# Substitutions in a minibinder against a Bacillales VOC family protein

Target, a VOC family protein from Bacillales: MSRVVHFEIEAKDPEKKMAFYKDVFGWEFQEMMEGYWSVITGPAEDEGIDGGIMKAASEDAVRTINTIKVENLDEYLGKVEQAGGKVTSEKMDIPEVGVFAYCEDIDGLSFGVIEFTAIA

Starting binder: QEEEINEEIKEFLKEFFRKLYKLAKEKGKKEGKKIFSKLMAKLIRKFPPKERRLIFFAVPFILRKVDALLDGDDDDEEYLRRLLR

All structures and binding effects were computed rather than measured and may be mistaken.

## L54->F

For the L54->F mutant, predicted affinity held steady against the starting binder, which remained the template. In helix 3, leucine had rested against target F100 and Y102, whereas phenylalanine met M92 and Y102. Binder F12 and F36 lost their contacts with target M33 and M32. The site apparently accepted either hydrophobic side chain.

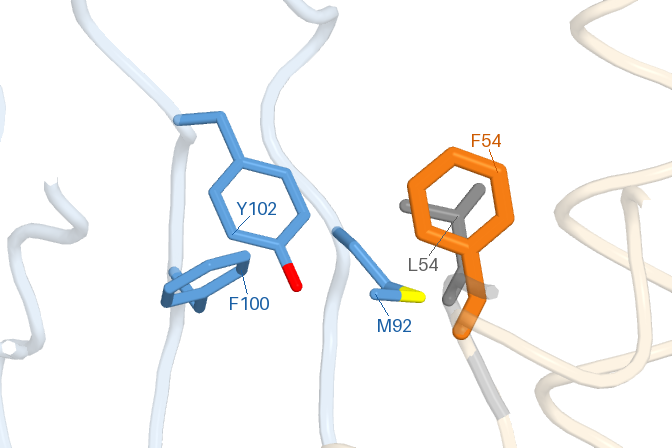
L54->F beside target M92, F100 and Y102, with the old side chain gray, the new one orange and target residues blue. Throughout, dashed lines are the polar contacts of just the one model drawn; the discussion ignores those that don't recur across predictions.

## A41->I + R53->K

This mutant showed a large loss of predicted affinity and was discarded. No reliable complex could be modelled. In the template, the backbone of A41 (helix 2) hydrogen-bonded to that of target E34, and R53 (helix 3) formed salt bridges with target E8 and E10. Added bulk or the loss of arginine's broad charged group could have been responsible, but the substitutions were not separated.

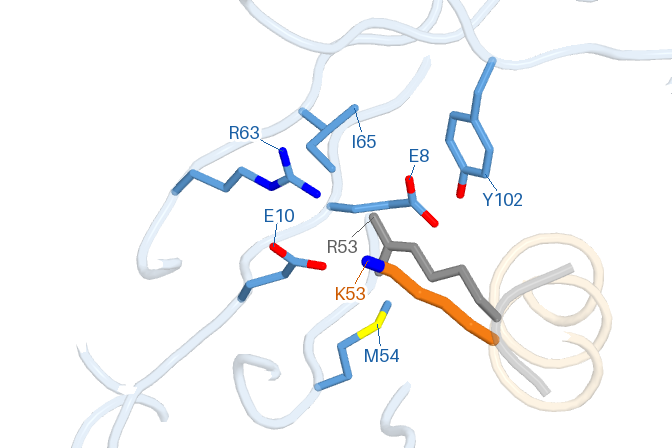
R53->K laid onto the earlier pose, near target E8, E10, M54, R63, I65 and Y102.

## L83->E

L83->E was neutral for predicted binding, and the template was unchanged. The helix 4 leucine had touched target E96. Glutamate found no lasting partner, and binder Y79 lost its hydrogen bond to E96, which suggested that these contacts contributed little.

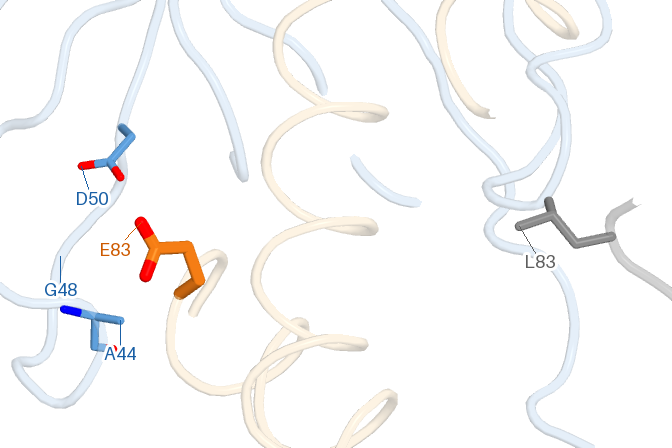
L83->E near target A44, G48 and D50, with the old binder laid onto the new pose.

## L20->I

With L20->I, the mutant was predicted to bind much like the template, which was retained. Neither isomer at this helix 1 position made sustained contact with the target. Binder F12 and F16 lost touch with target M33, and binder R45 lost its salt bridge to target E34, without an evident net cost.

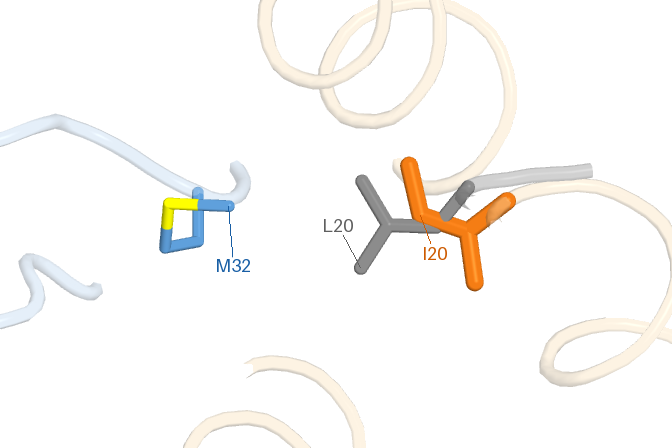
L20->I shown with target M32.

## K65->Y

The consequence of K65->Y was a gain in predicted affinity, and this mutant became the template. Both side chains, in helix 3, lay against target E96 and V97. The aromatic ring may have covered this loop and strand surface better than a flexible lysine. Nearby, binder F61 exchanged target V97 for I94, while binder K33 and I44 gained contacts with target M32 and E34, respectively.

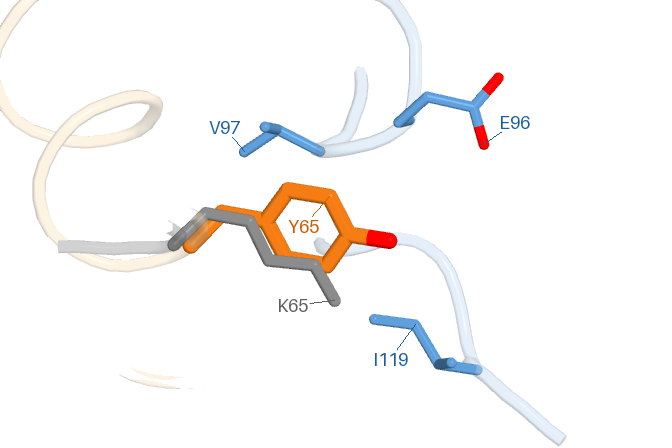
K65->Y beside target E96, V97 and I119.

## R64->K

R64->K appeared to hurt predicted binding severely and was dropped. The mutant gave no dependable binding mode, although the template's helix 3 arginine only grazed target V5, so that contact did not explain the loss. In the starting binder, R64 had hydrogen-bonded to target H6 and the D50 backbone, hinting that its hydrogen-bonding geometry mattered beyond its charge.

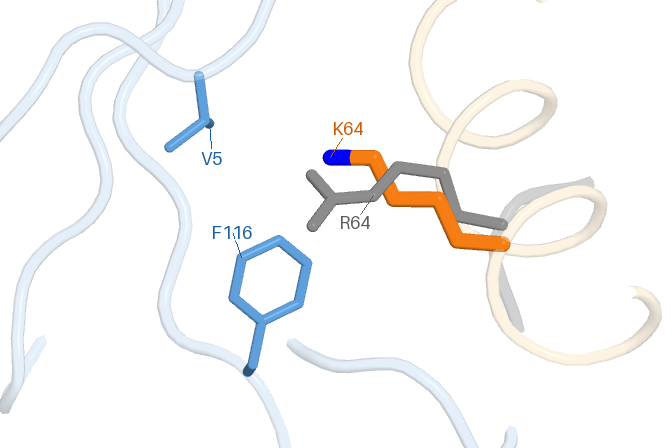
R64->K laid onto the earlier pose, near target V5 and F116.

## F57->V

For the F57->V mutant, predicted affinity declined sharply, and phenylalanine was kept. Its ring had extended from helix 3 to target T67, F100 and Y102, all on strands. With valine, the binder could not be placed reliably, probably because the short side chain left this site unfilled.

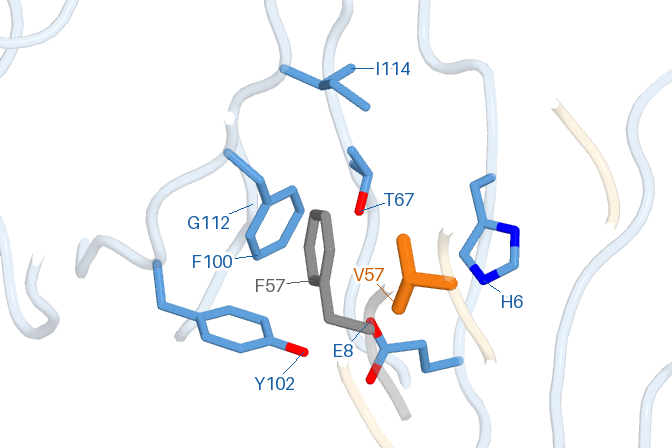
F57->V among target H6, E8, T67, F100, Y102, G112 and I114.

## F36->A

F36->A produced a loss of predicted affinity and was not adopted. The helix 2 phenylalanine had leaned on target M32, which alanine did not reach. Binder S37 gained contact with M32 and shifted its hydrogen bond from the target E31 backbone to that of M32, but this apparently did not replace the ring's nonpolar surface.

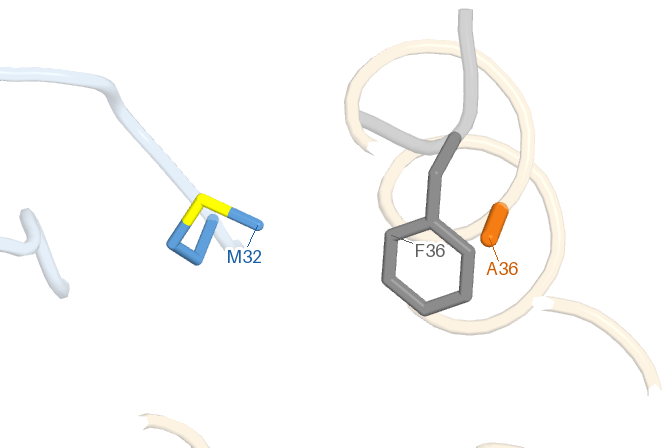
F36->A beside target M32.

## K34->Q

K34->Q was neutral for predicted binding and was not carried forward. Lysine and glutamine at this helix 2 position both merely brushed target Q30, so the charge seemed dispensable. Elsewhere, binder K10 gained contact with target D93.

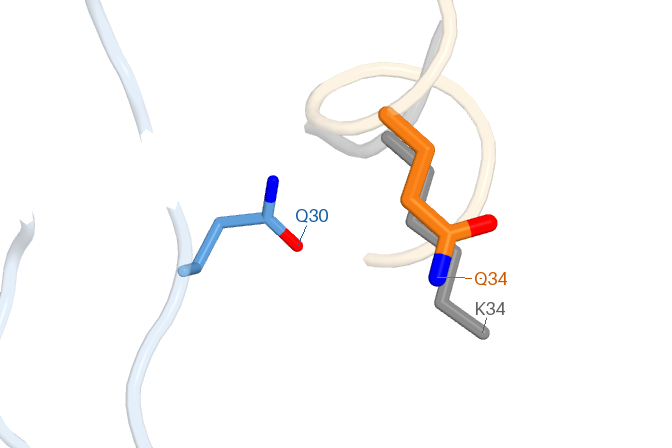
K34->Q beside target Q30.

## I44->V + R45->H

These substitutions made the mutant a weaker predicted binder, and the template stayed. In helix 2, I44 had touched target M33 and E34, whereas valine reached only M33. Histidine remained against E34 but replaced the R45 salt bridge with a hydrogen bond. Reduced packing, lost charge pairing or both could have accounted for the decline.

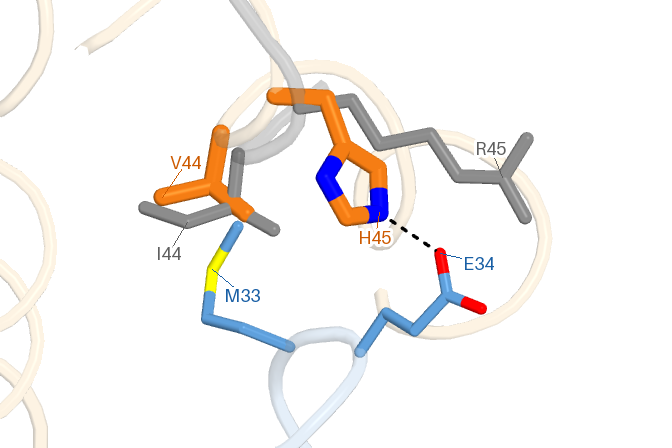
I44->V + R45->H beside target M33 and E34.

## L54->E

The consequence of L54->E was a large loss in predicted affinity, so leucine was retained. It had nestled against target M92, F100 and Y102. The mutant bound in another orientation, with glutamate only skimming target Q30 and M32. Since phenylalanine had been tolerated, the likely cause was the cost of burying a charge in a hydrophobic patch.

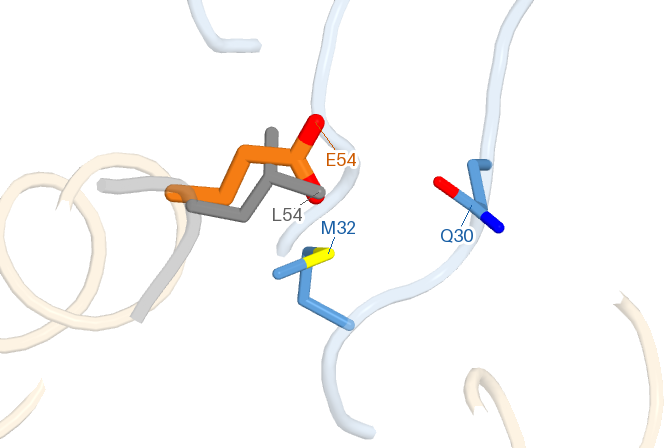
L54->E near target Q30 and M32, with the old binder laid onto the new pose.

## F16->A + L83->Q

This pair appeared to hurt predicted binding greatly and was rejected. Alanine lost the contact that F16 (helix 1) had made with target M33. L83 had no persistent partner in this template, and glutamine just reached target E34. The binder shifted, and its N6, F12 and L13 separated from target M92, M33 and P95, respectively. The earlier tolerance of L83->E made F16->A the likelier cause, although it was never tested alone.

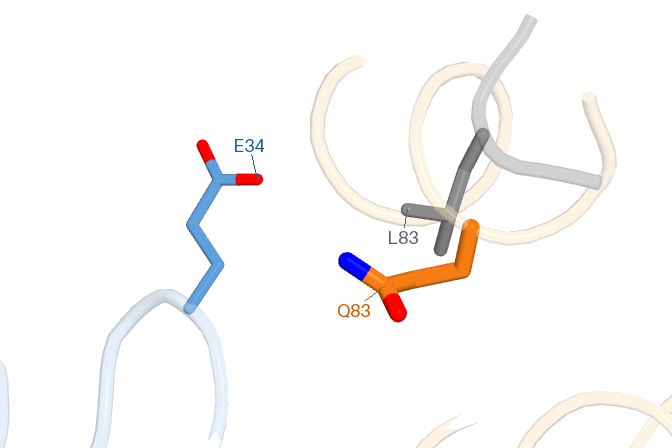
L83->Q near target E34, with the old binder laid onto the new pose.

## F57->Y

For the F57->Y mutant, predicted affinity declined, and the template was kept. The binder docked differently, with tyrosine against target H6, I114 and F116 instead of T67, F100 and Y102. Together with the valine result, this suggested a close-fitting site that needed a large ring but accommodated a hydroxyl poorly.

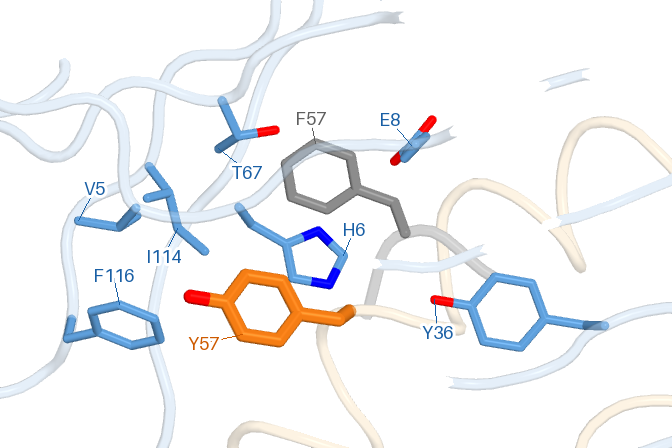
F57->Y among target V5, H6, E8, Y36, T67, I114 and F116.

## F17->Y

F17->Y gave a large loss of predicted affinity and was discarded. Neither ring at this helix 1 position held a stable contact with the target, and the only contact lost was between binder K10 and target P95. The contacts did not explain the size of the effect; the hydroxyl may have disturbed the binder's own packing.

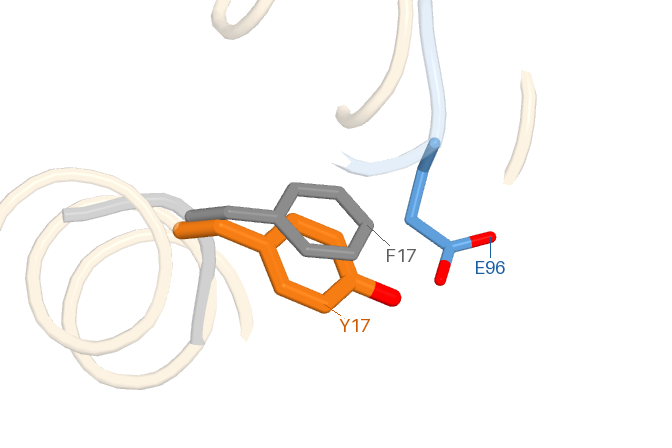
F17->Y near target E96.

## F36->M

F36->M was destabilizing for predicted binding and was not kept. Methionine made only glancing contact with target M32, where phenylalanine had been well seated. Despite new contacts elsewhere, binder A41 lost both its contact with target M33 and its backbone hydrogen bond to E34. As with alanine, the replacement seemed to lack the broad, rigid surface of the ring.

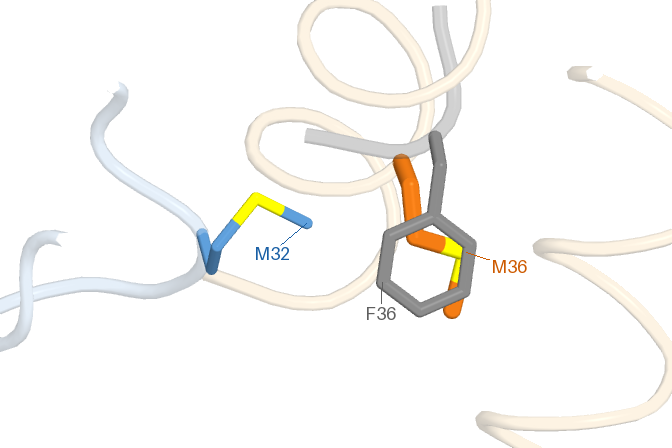
F36->M beside target M32.

## R53->H

With R53->H, the mutant was predicted to bind far more weakly, and arginine was retained. R53 had formed a salt bridge with target E10 and lain against Y102, despite the nearby positive charge of target R63. The mutant adopted another binding mode, with histidine against target F116. The shorter, mostly neutral side chain probably could not preserve the charge pair.

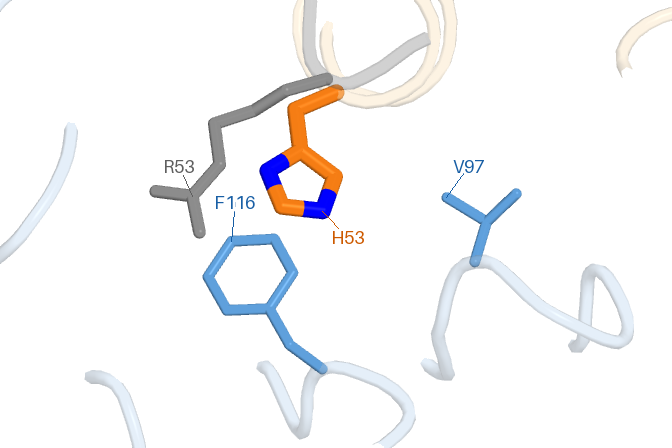
R53->H near target V97 and F116, with the old binder laid onto the new pose.

## M40->N + V59->I

The consequence of this pair was a gain in predicted affinity, and both substitutions entered the template. Position 40 (helix 2) was only marginally in contact with target M33 before and after. Isoleucine at 59 (helix 3) kept valine's partners, target M32, M33 and Y36, and binder F36 gained contact with M33. Binder R53 and F61 lost touch with target Y102 and I94, respectively. The extra carbon may have filled the methionine-rich patch better, but neither substitution was isolated.

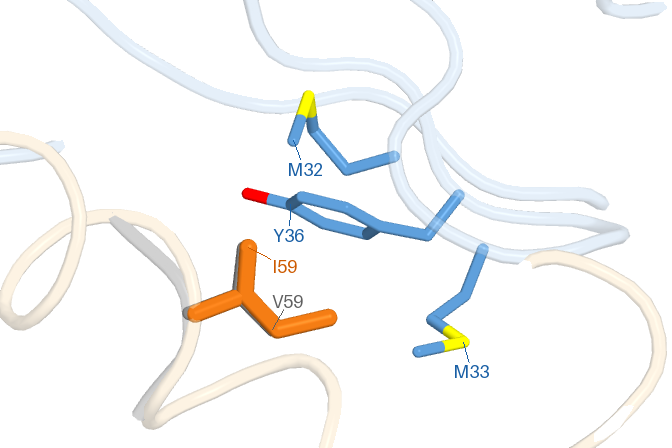
V59->I beside target M32, M33 and Y36.

## F17->L

F17->L appeared to help predicted binding and was carried forward. Phenylalanine had only grazed target E96, whereas leucine settled against it. Binder R53 and F61 regained their contacts with target Y102 and I94. Given the tyrosine result, a smaller nonpolar side chain may have let helix 1 sit more comfortably beside this target loop.

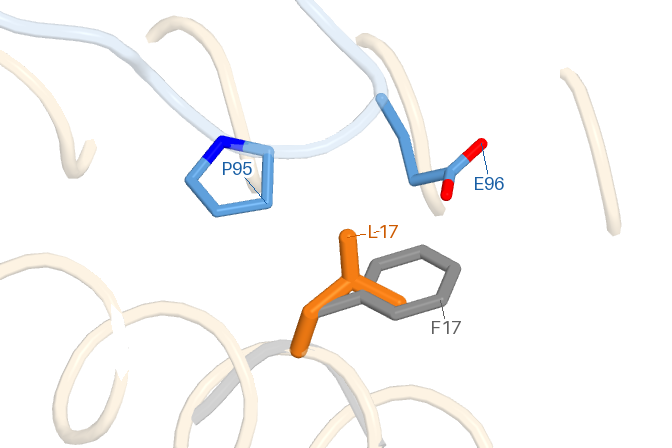
F17->L beside target P95 and E96.

## Final design and target preferences

The best design combined F17->L + M40->N + V59->I + K65->Y. It was predicted to bind far better than the starting binder, with a confidently modelled interface.

Final binder: QEEEINEEIKEFLKEFLRKLYKLAKEKGKKEGKKIFSKLNAKLIRKFPPKERRLIFFAIPFILRYVDALLDGDDDDEEYLRRLLR

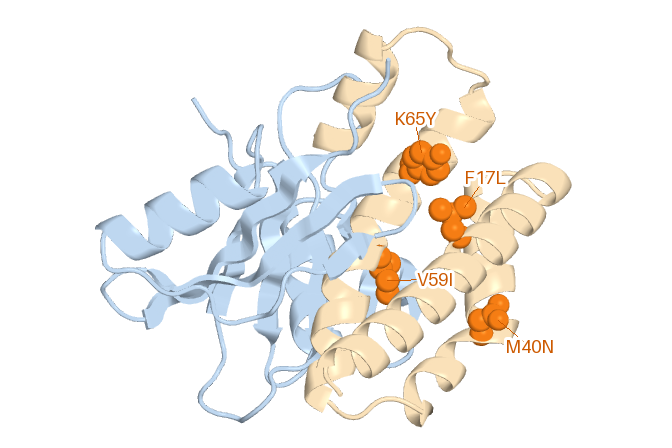
The final complex, with the target pale blue, the binder pale orange and side chains that differ from the start as orange spheres.

The predictions favored a largely hydrophobic helix 3 laid across the target's strands. Binder position 57 needed phenylalanine against target T67, F100 and Y102, and position 54 needed a nonpolar side chain, leucine or phenylalanine, near target M92 and Y102. Binder F61, never varied, covered target H6, I94, I114 and F116. Beside target E96, the models preferred tyrosine at binder position 65 and leucine at 17.

Target M32 and M33 formed another hydrophobic patch, which favored phenylalanine at binder position 36. Binder F16, A41, I44 and I59 also covered it, although their substitutions were tested only in pairs.

Among polar contacts, the predictions favored arginine at binder position 53, paired with target E10, and at 64, which in the final design hydrogen-bonded to target H6 and the V5 backbone. Evidence for the salt bridge from binder R45 to target E34 was weaker. Binder positions 20, 34 and 83 tolerated the single substitutions tried.

The predictions argued against a negative charge at binder position 54, smaller side chains at 36 or 57, tyrosine at 17 or 57, histidine at 53 and lysine at 64.